Scientist: What surface does this minibinder cover on its target, an AraC family transcriptional regulator from Litoreibacter?

The target sequence: MPETPPVLSRTTSDGVLRFECREEAPASVAPQKSAHFSFIISAQDDPIRLIADRDGHTERFTLSPDDIAVAVAGGLTGWQWLDPAKVMIVHVNPAMMKRFVQTELKIVPDAPNHFAKTFLFQDDDVKALIAQMGQTLTAAEVGAEVMFEALARMFLVLMFKRYGRLQRTEVAFDHSFGADQYGRVVDYIEAHLDKKISPAQLAEELGMSEAAFSRKFKARVGETPMRFVAQVRLEAASRLLGQGVLSLAQIAARCGFADQAHMSRSFKQQLGVSPSQFRKARLDT

The starting binder: SEILNEVFIKLVILAFKLYIRLKKSKDPEEKRKLRKGLRSALKSIKIYMRFFMGNPDFDIDIEEILN

Folding the sequences together gives this model.
């Protein structure tokens, strides 16, 4: 059964973050696995009662105005709204968020999943950013895109700084894969999106053996090289979709997807929406 | 931090443009839309100043600016 449409939806131009306002009827949401986090806050005065199913374990929660609920990326999460509920939701792909931080801040984090066992937390700053995204999109007809992009970037930086814990092994950490090498990998991938990309080619770009590259890359970046390539392709496709010029088939070809169907599956899995839904959310301003 | 500087500059420029347009506008409906936009931009700047510039007590009277 298709999910009901949100009252309001907006995505960043690079696809890293999607914001939704939703009005939910009392109902069960079947457990679903996704590659993105969902951060949920109340958009109403009354507490929201729910039952969460996280990897087969059910538990009752009350989402107060101070609470942030999190559905963990890669986890199987379902929930049941016990009453009608108004919520704001921010969806973030953690690997794309990590790439955003690495590219924009020129650092190479290796943060683990901070929220693996957490369903509710409090952070007034995070809540304020989510709430302001909603206010900007509902109240501001002029400048809303600029403000939304700004708030989304602030959210991503804040989430990384507070919850993107860096972990390094002193013995194995010799700075052999730093920000400059990361930038060269990104530049190479972006220049060759429409072509086959292999770990061997990326390793050659850095003057490394493939084995050394793959090991150092995964240790420092937290993703395999080919998963990372897939993320860069997804971001590029997101930008092209937002421009509204190319067909879905043309975008898939330009970004190195096997075909439009492959691109659609990647969007649904990683971003929770189809390419058509993504384009509508970007252009429906 | 270069990302955050760019965010701040864009918000300030937007707020300034909205403020100038608000003060020049003679159309009540346009003024209403500009006030809403300016209020949102100023709230976003307030968030930036409190959380990212190390000034947790930063405050501005947004409604005074709008009037």
């Amino acid at each position: 059964m298709p999910e009901t449409p949100p009252v309001l939806s907006r995505t960043t131009s690079d696809g890293v973050l999607r914001f939704e306002c939703r009005e939910e009827a009392p109902a069960s949401v079947a457990p679903q696995k996704s590659a993105h986090f969902s951060f949920i806050i109340s958009a109403q005065d009354d507490p929201i009662r729910l039952i969460a199913d996280r990897d087969g374990h059910t538990e009752r929660f009350t989402l107060s105005p101070d609470d942030i609920a999190v559905a963990v990326a890669g986890g199987l999460t379902g929930w049941q709204w016990l009453d009608p509920a108004k919520v704001m939701i921010v969806h973030v792909n953690p690997a794309m968020m990590k790439r955003f931080v690495q590219t924009e801040l020129k650092i190479v984090p290796d943060a683990p999943n901070h929220f693996a066992k957490t369903f509710l937390f409090q952070d007034d700053d995070v809540k304020a950013l989510i709430a302001q995204m909603g206010q900007t999109l509902t109240a501001a007809e002029v400048g809303a895109e600029v403000m939304f992009e700004a708030l989304a970037r602030m959210f991503l930086v804040l989430m990384f700084k507070r919850y993107g814990r860096l972990q390094r092994t002193e013995v194995a950490f010799d700075h052999s894969f730093g920000a400059d090498q990361y930038g060269r990998v990104v530049d190479y991938i972006e220049a060759h999106l429409d072509k086959k990309i292999s770990p061997a080619q990326l390793a050659e770009e850095l003057g490394m053996s493939e084995a050394a590259f793959s090991r150092k890359f995964k240790a420092r970046v937290g993703e395999t090289p080919m998963r990372f390539v897939a993320q860069v392709r997804l971001e590029a496709a997101s930008r092209l979709l937002g421009q509204g010029v190319l067909s879905l088939a043309q975008i898939a070809a330009r970004c190195g997807f096997a075909d439009q169907a492959h691109m659609s599956r990647s969007f649904k899995q990683q971003l929770g929406v189809s390419p058509s839904q993504f384009r509508k959310a970007r252009l429906d301003t | 931090s270069e990302i955050l500087n760019e965010v701040f500059i864009k918000l300030v420029i937007l707020a300034f443009k909205l403020y100038i347009r608000l003060k020049k506008s003679k159309d009540p409906e346009e003024k209403r839309k500009l006030r809403k936009g300016l209020r949102s931009a100023l709230k976003s700047i307030k968030i930036y100043m409190r959380f990212f510039m190390g000034n947790p007590d930063f405050d501005i009277d947004i409604e005074e600016i709008l009037n």

Colleague: Two binder helices cover a hydrophobic patch around the target's Met147, Met154 and Leu158, bordered by Asp125, Gln132, Glu141 and Arg153. Residues numbered 100 or above are the target's; the others we discuss are the binder's. Every binding verdict, like every structure, comes from computation rather than measurement.

Scientist: In the first trial, is binding preserved with Leu18Phe + Ala41Ile + Phe52His?

Colleague: No, predicted binding is greatly reduced. Originally Leu18 touches Val142, Ala41 grazes Met147, and Phe52 rests against Met154 and Leu158. The variant has no reliable placement. Polar histidine may suit that greasy patch poorly. The start remains the incumbent, the best design so far, on which each trial builds.

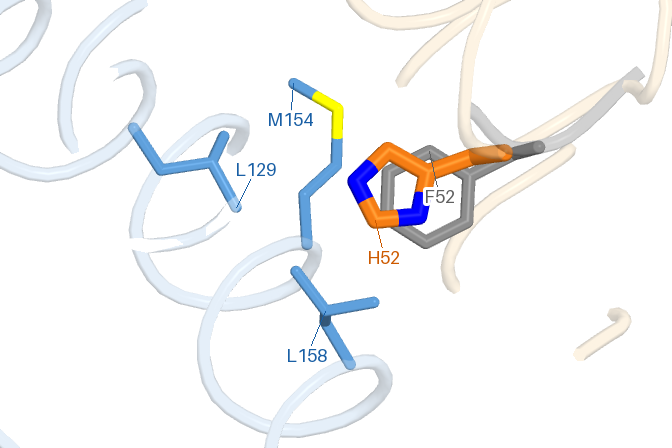
Phe52His overlaid on the earlier pose near Met154 and Leu158, with the old side chain gray, the new orange and target residues blue. Each close-up shows one of several predicted models, with close polar atoms joined by dashes; the text counts only contacts that most of the models share.

Scientist: Would Leu14Phe + Lys36Arg + Phe52Arg be a step backward?

Colleague: Yes, modelled binding worsens sharply. Leu14 normally meets Gly143, Val146 and Met147, and Lys36 meets Ala139. No convincing complex forms, perhaps because position 52 brings charge into hydrophobic surroundings.

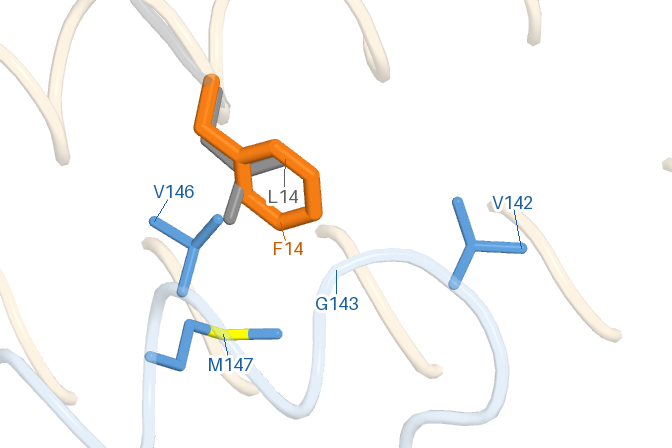
Leu14Phe overlaid on the earlier pose, near Gly143, Val146 and Met147.

Scientist: Does Ile3Leu + Leu18Trp undermine what the incumbent does well?

Colleague: Yes, severely, in the prediction. Ile3 contacts Phe100, Glu104, Leu105 and Arg153, and Leu18 contacts Val142. Their replacements cannot be placed confidently, leaving the loss unexplained.

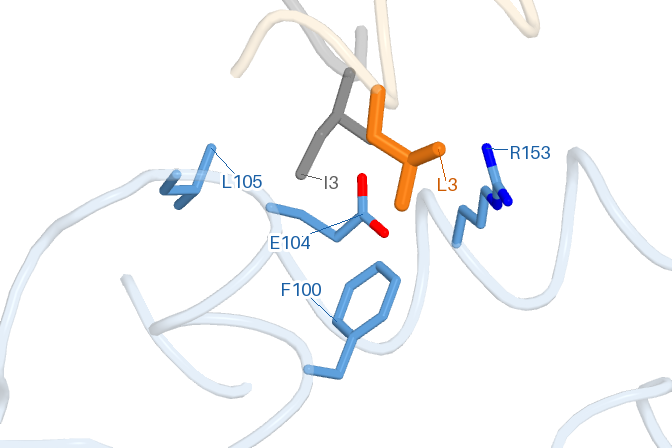
Ile3Leu overlaid on the earlier pose, near Phe100, Glu104, Leu105 and Arg153.

Scientist: I'm considering ordering Phe51Asn + Phe52Tyr. Does it bind better or worse?

Colleague: Predicted binding is far worse. Phe51 lies against Asp125 and Ala128, next to Phe52's patch. Both replacements add polarity, which may explain why the variant finds no dependable fit.

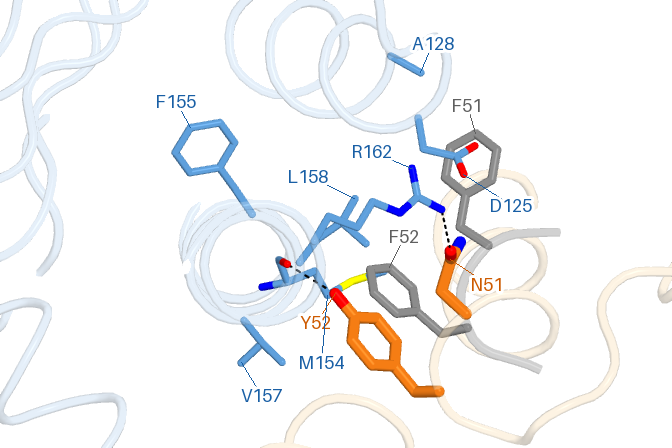
Phe51Asn + Phe52Tyr near Asp125, Ala128, Met154 and Leu158.

Scientist: Is Leu11Met + Ser40Lys + Ala41Arg tighter or looser than the incumbent?

Colleague: Much looser, as modelled. Leu11 contacts Met147 and Ala150, while Ser40 hydrogen-bonds to Gln132 and Thr136. The new arrangement is uncertain, but two long, positive side chains may be hard to accommodate beside Met147.

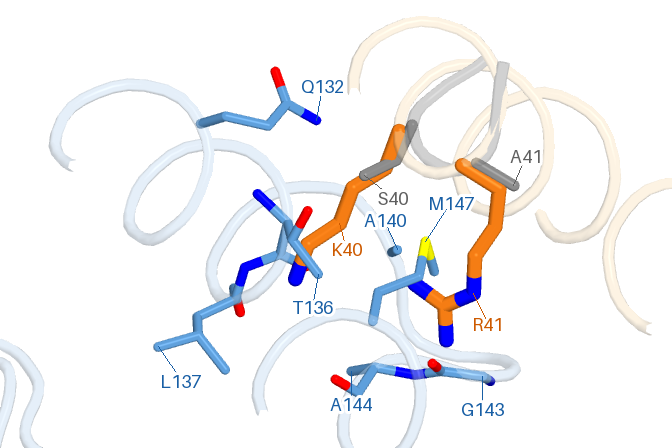
Ser40Lys + Ala41Arg overlaid on the earlier pose, near Gln132, Thr136 and Met147.

Scientist: Is Val7Asp + Ile47Leu likely to be harmful?

Colleague: No, it is predicted to help greatly, and becomes the incumbent. Val7 touches Ala150, Arg153 and Met154; Asp7 keeps the first two and forms a salt bridge with Arg153. Leu47 retains isoleucine's contacts with Leu129 and Gln132. Elsewhere, Arg50 pairs with Asp125, while Lys33 loses Glu141. Complementing Arg153's charge plausibly helps, though neither replacement is tested alone.

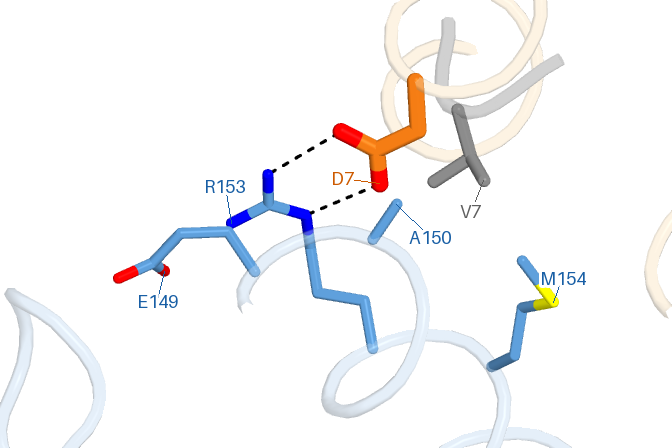
Val7Asp near Ala150, Arg153 and Met154.

Scientist: Does binding survive Ser1Pro + Gly37His + Ser44Tyr?

Colleague: No, it is expected to fall steeply. Ser1 only brushes the target, as do Gly37 near Met147 and Ser44 near Leu151. The variant has no trustworthy placement; rings at 37 and 44 might crowd the interface.

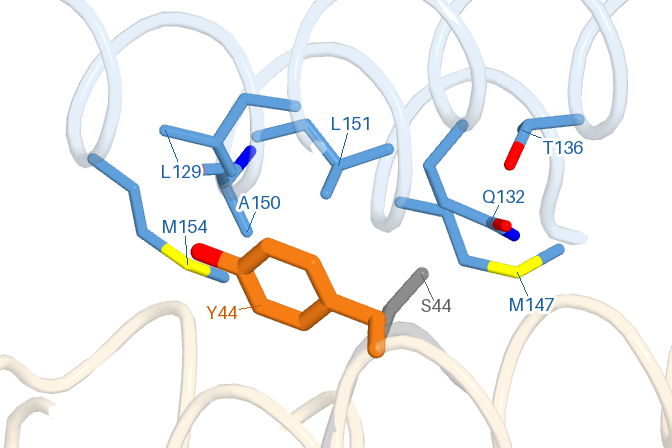
Ser44Tyr overlaid on the earlier pose, near Gln132, Met147, Leu151 and Met154.

Scientist: Would Lys36Arg + Ser40Asn + Phe51Ile set the binder back?

Colleague: No, it is a predicted step forward, and all three replacements are kept. Lys36 only skims Glu141, whereas Arg36 forms a salt bridge with it. Asn40 still hydrogen-bonds to Gln132 but loses serine's bond to Thr136. Ile51 meets Asp125, Leu129 and Leu158, as Phe51 does. The credit cannot be divided.

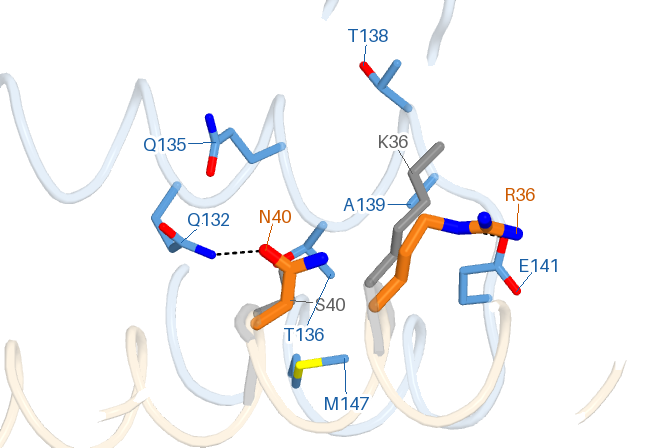
Lys36Arg + Ser40Asn near Gln132, Thr136 and Glu141.

Scientist: Does Arg36Glu + Lys43Tyr + Ile51Tyr undermine this incumbent?

Colleague: Yes, computed binding suffers badly. Glu36 trades the Glu141 salt bridge for a hydrogen bond to Gln135, while Tyr43 loses lysine's bond to that glutamine. Tyr51 hydrogen-bonds to Asp125 but leaves Leu158. Repulsion from Glu141 and lost hydrophobic contact could outweigh the new bonds.

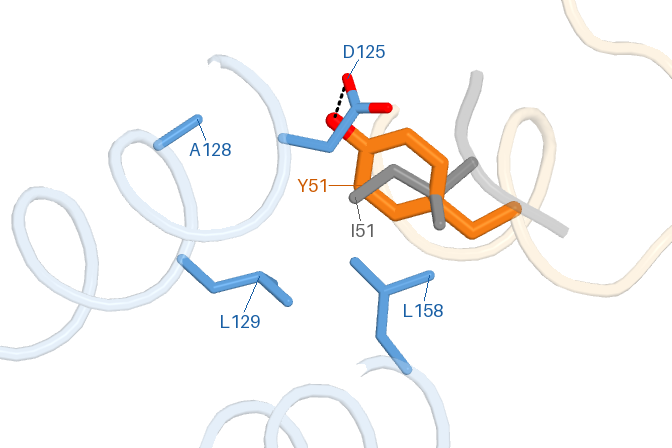
Ile51Tyr near Asp125, Leu129 and Leu158.

Scientist: If I order Lys10Arg + Ser44Asp + Phe52Gln, should I expect better or worse binding?

Colleague: Expect far worse. Lys10 scarcely reaches Val146, but Phe52 covers Met154, Val157 and Leu158. No credible complex emerges, possibly because Asp44 and Gln52 present polar groups to hydrophobic surface.

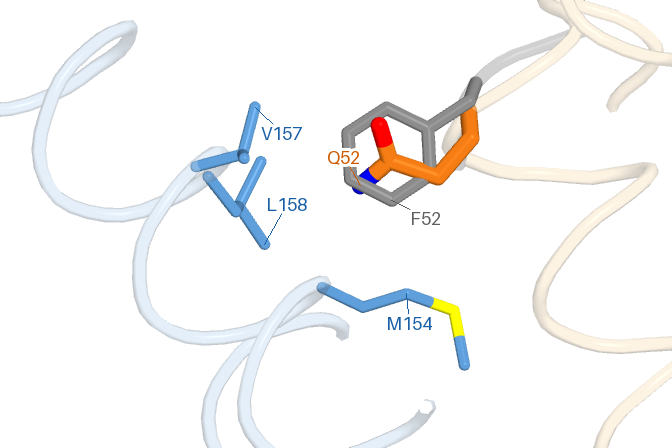
Phe52Gln overlaid on the earlier pose, near Met154, Val157 and Leu158.

Scientist: Is Ile3Val + Gly37Ala tighter or looser?

Colleague: Neither; predicted affinity roughly matches the incumbent, which stays. Position 3 shifts its contact from Arg153 to Glu104, and Ala37, like glycine, only grazes Val142 and Met147. These small changes seem tolerated.

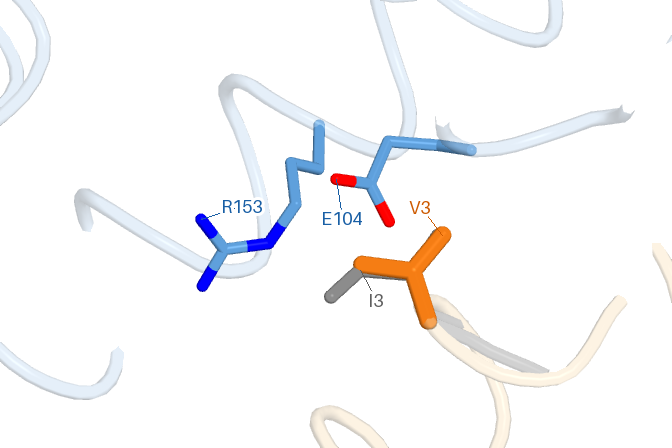
Ile3Val near Glu104 and Arg153.

Scientist: Is Leu18Tyr + Arg36Lys likely to hurt?

Colleague: No, it is predicted to be neutral, and is not kept. Tyr18 exchanges leucine's packing against Val142 for a hydrogen bond to its backbone. Lys36 touches Ala139 and lacks the Glu141 bridge. Either the changes offset each other or neither matters much.

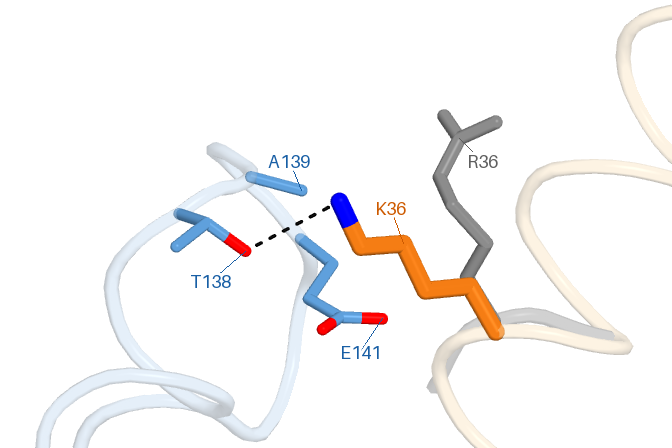
Arg36Lys near Thr138, Ala139 and Glu141.

Scientist: Is binding preserved with Gly37Ile + Phe52Leu?

Colleague: No, modelled binding is far weaker, with no clear bound arrangement. Isoleucine may crowd glycine's spot beside Met147, and leucine, although hydrophobic, may cover Phe52's patch less fully.

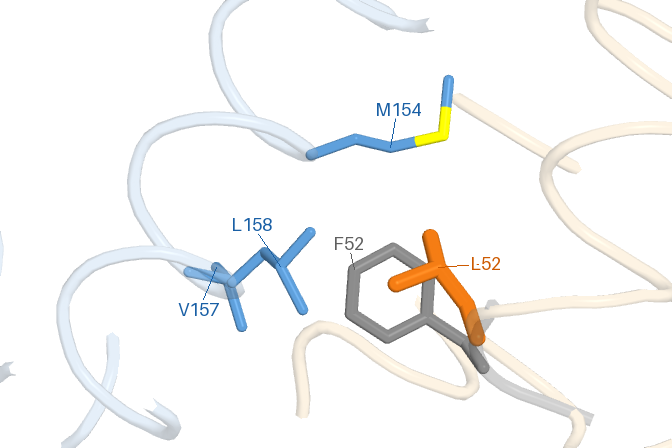
Phe52Leu overlaid on the earlier pose, near Met154, Val157 and Leu158.

Scientist: Would Leu14Ser + Gly37Ser + Phe52Val be a step backward?

Colleague: Yes, a large predicted one. The new contacts are uncertain, but shrinking Leu14 and Phe52 probably removes packing around both Met147 and Met154.

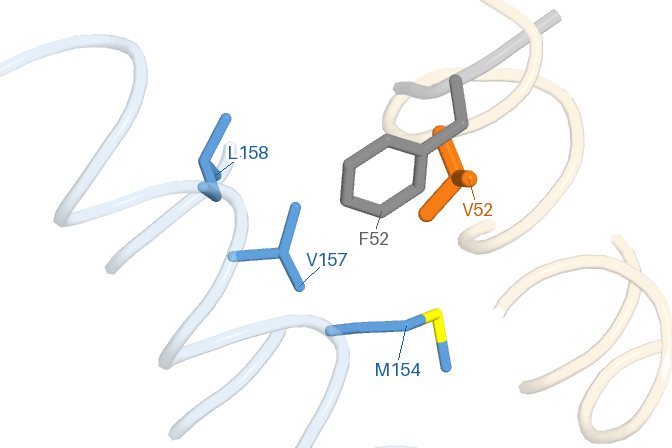
Phe52Val overlaid on the earlier pose, near Met154, Val157 and Leu158.

Scientist: Does Ile3Arg + Arg36Lys undermine the incumbent?

Colleague: No, it keeps pace in the prediction, without displacing it. Arg3 touches Glu104 but puts positive charge beside isoleucine's neighbor Arg153. Ser1 gains a hydrogen bond to Glu104. Lys36 again lacks the Glu141 bridge, suggesting that it is dispensable.

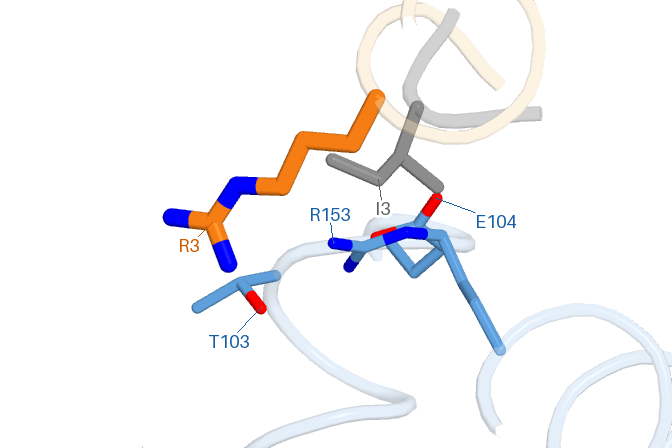
Ile3Arg near Glu104 and Arg153.

Scientist: Suppose I order Ser44Ile + Met53Ala + Asn55Lys. Better or worse?

Colleague: Better; predicted binding improves, making this the incumbent. Where serine makes only glancing contact, Ile44 nestles against Gln132, Met147, Leu151 and Met154. Loop positions 53 and 55 have no steady target contact before or after. Filling hydrophobic space at 44 is the likeliest explanation, although this trial does not isolate it.

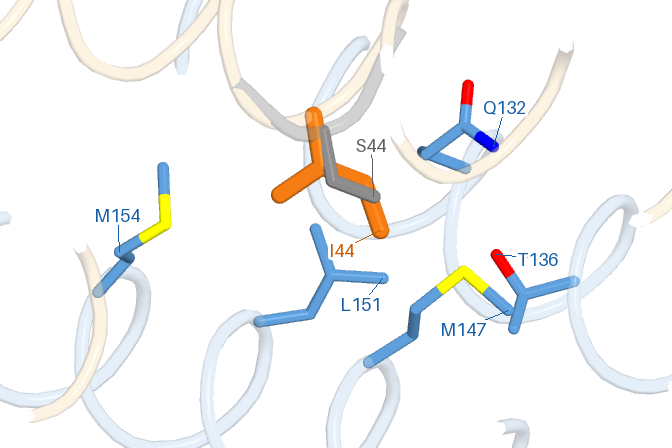
Ser44Ile near Gln132, Met147, Leu151 and Met154.

Scientist: Is Leu4Lys + Arg36Leu + Ala41Leu tighter or looser than that?

Colleague: Looser, as computed. Leu4 lies against Arg153, Met154 and Val157, whereas Lys4 merely brushes Glu104. Leu36 loses the salt bridge. Leu41 meets Met147 more fully than alanine does, apparently without making up the difference.

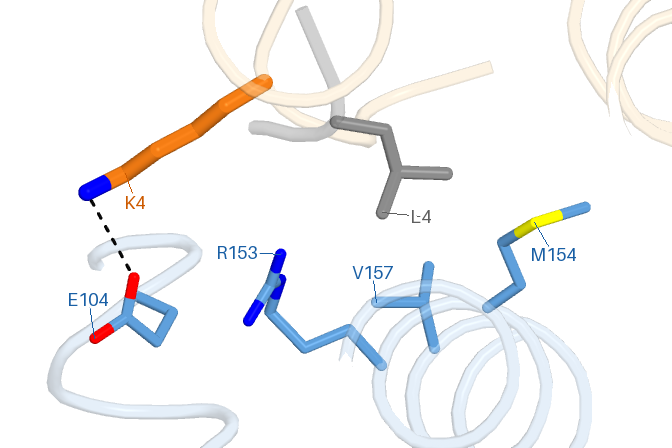
Leu4Lys near Glu104, Arg153, Met154 and Val157.

Scientist: Which design is best overall?

Colleague: The one carrying Val7Asp + Lys36Arg + Ser40Asn + Ser44Ile + Ile47Leu + Phe51Ile + Met53Ala + Asn55Lys. Its interface is confidently modelled, and its predicted binding far exceeds the start's.

Its sequence: SEILNEDFIKLVILAFKLYIRLKKSKDPEEKRKLRRGLRNALKIIKLYMRIFAGKPDFDIDIEEILN

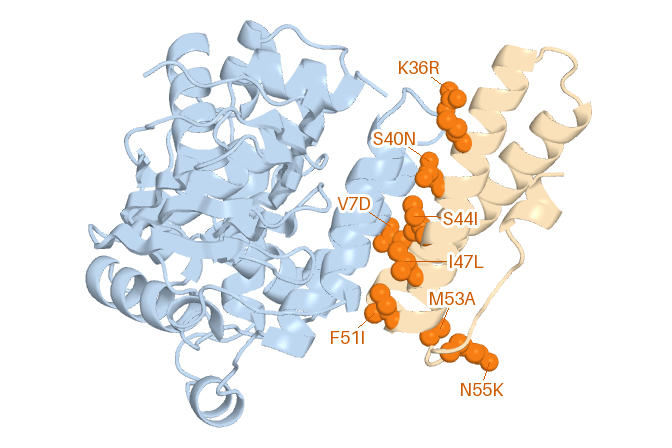
The final complex, with the target pale blue, the binder pale orange and side chains that differ from the start as orange spheres.

Scientist: So what does this target want from a binder?

Colleague: The predictions favor a hydrophobic center: Leu4, Leu11, Leu14, Ile44, Ile51 and Phe52 covering the surface from Met147 to Leu158. Around it they favor matching polar groups, with aspartate at 7 facing Arg153, and hydrogen-bonding side chains at 40 and 43 facing Gln132 and Gln135. Arginine at 36 reaches Glu141, though lysine appears acceptable, and position 3 tolerates some variety.

They disfavor bulk at 37, an acid at 36, lysine at 4, and tyrosine or aspartate at 44. Every variant lacking Phe52 fares far worse, so they especially favor keeping that ring. Since the replacements always come in groups, each of these preferences remains an inference.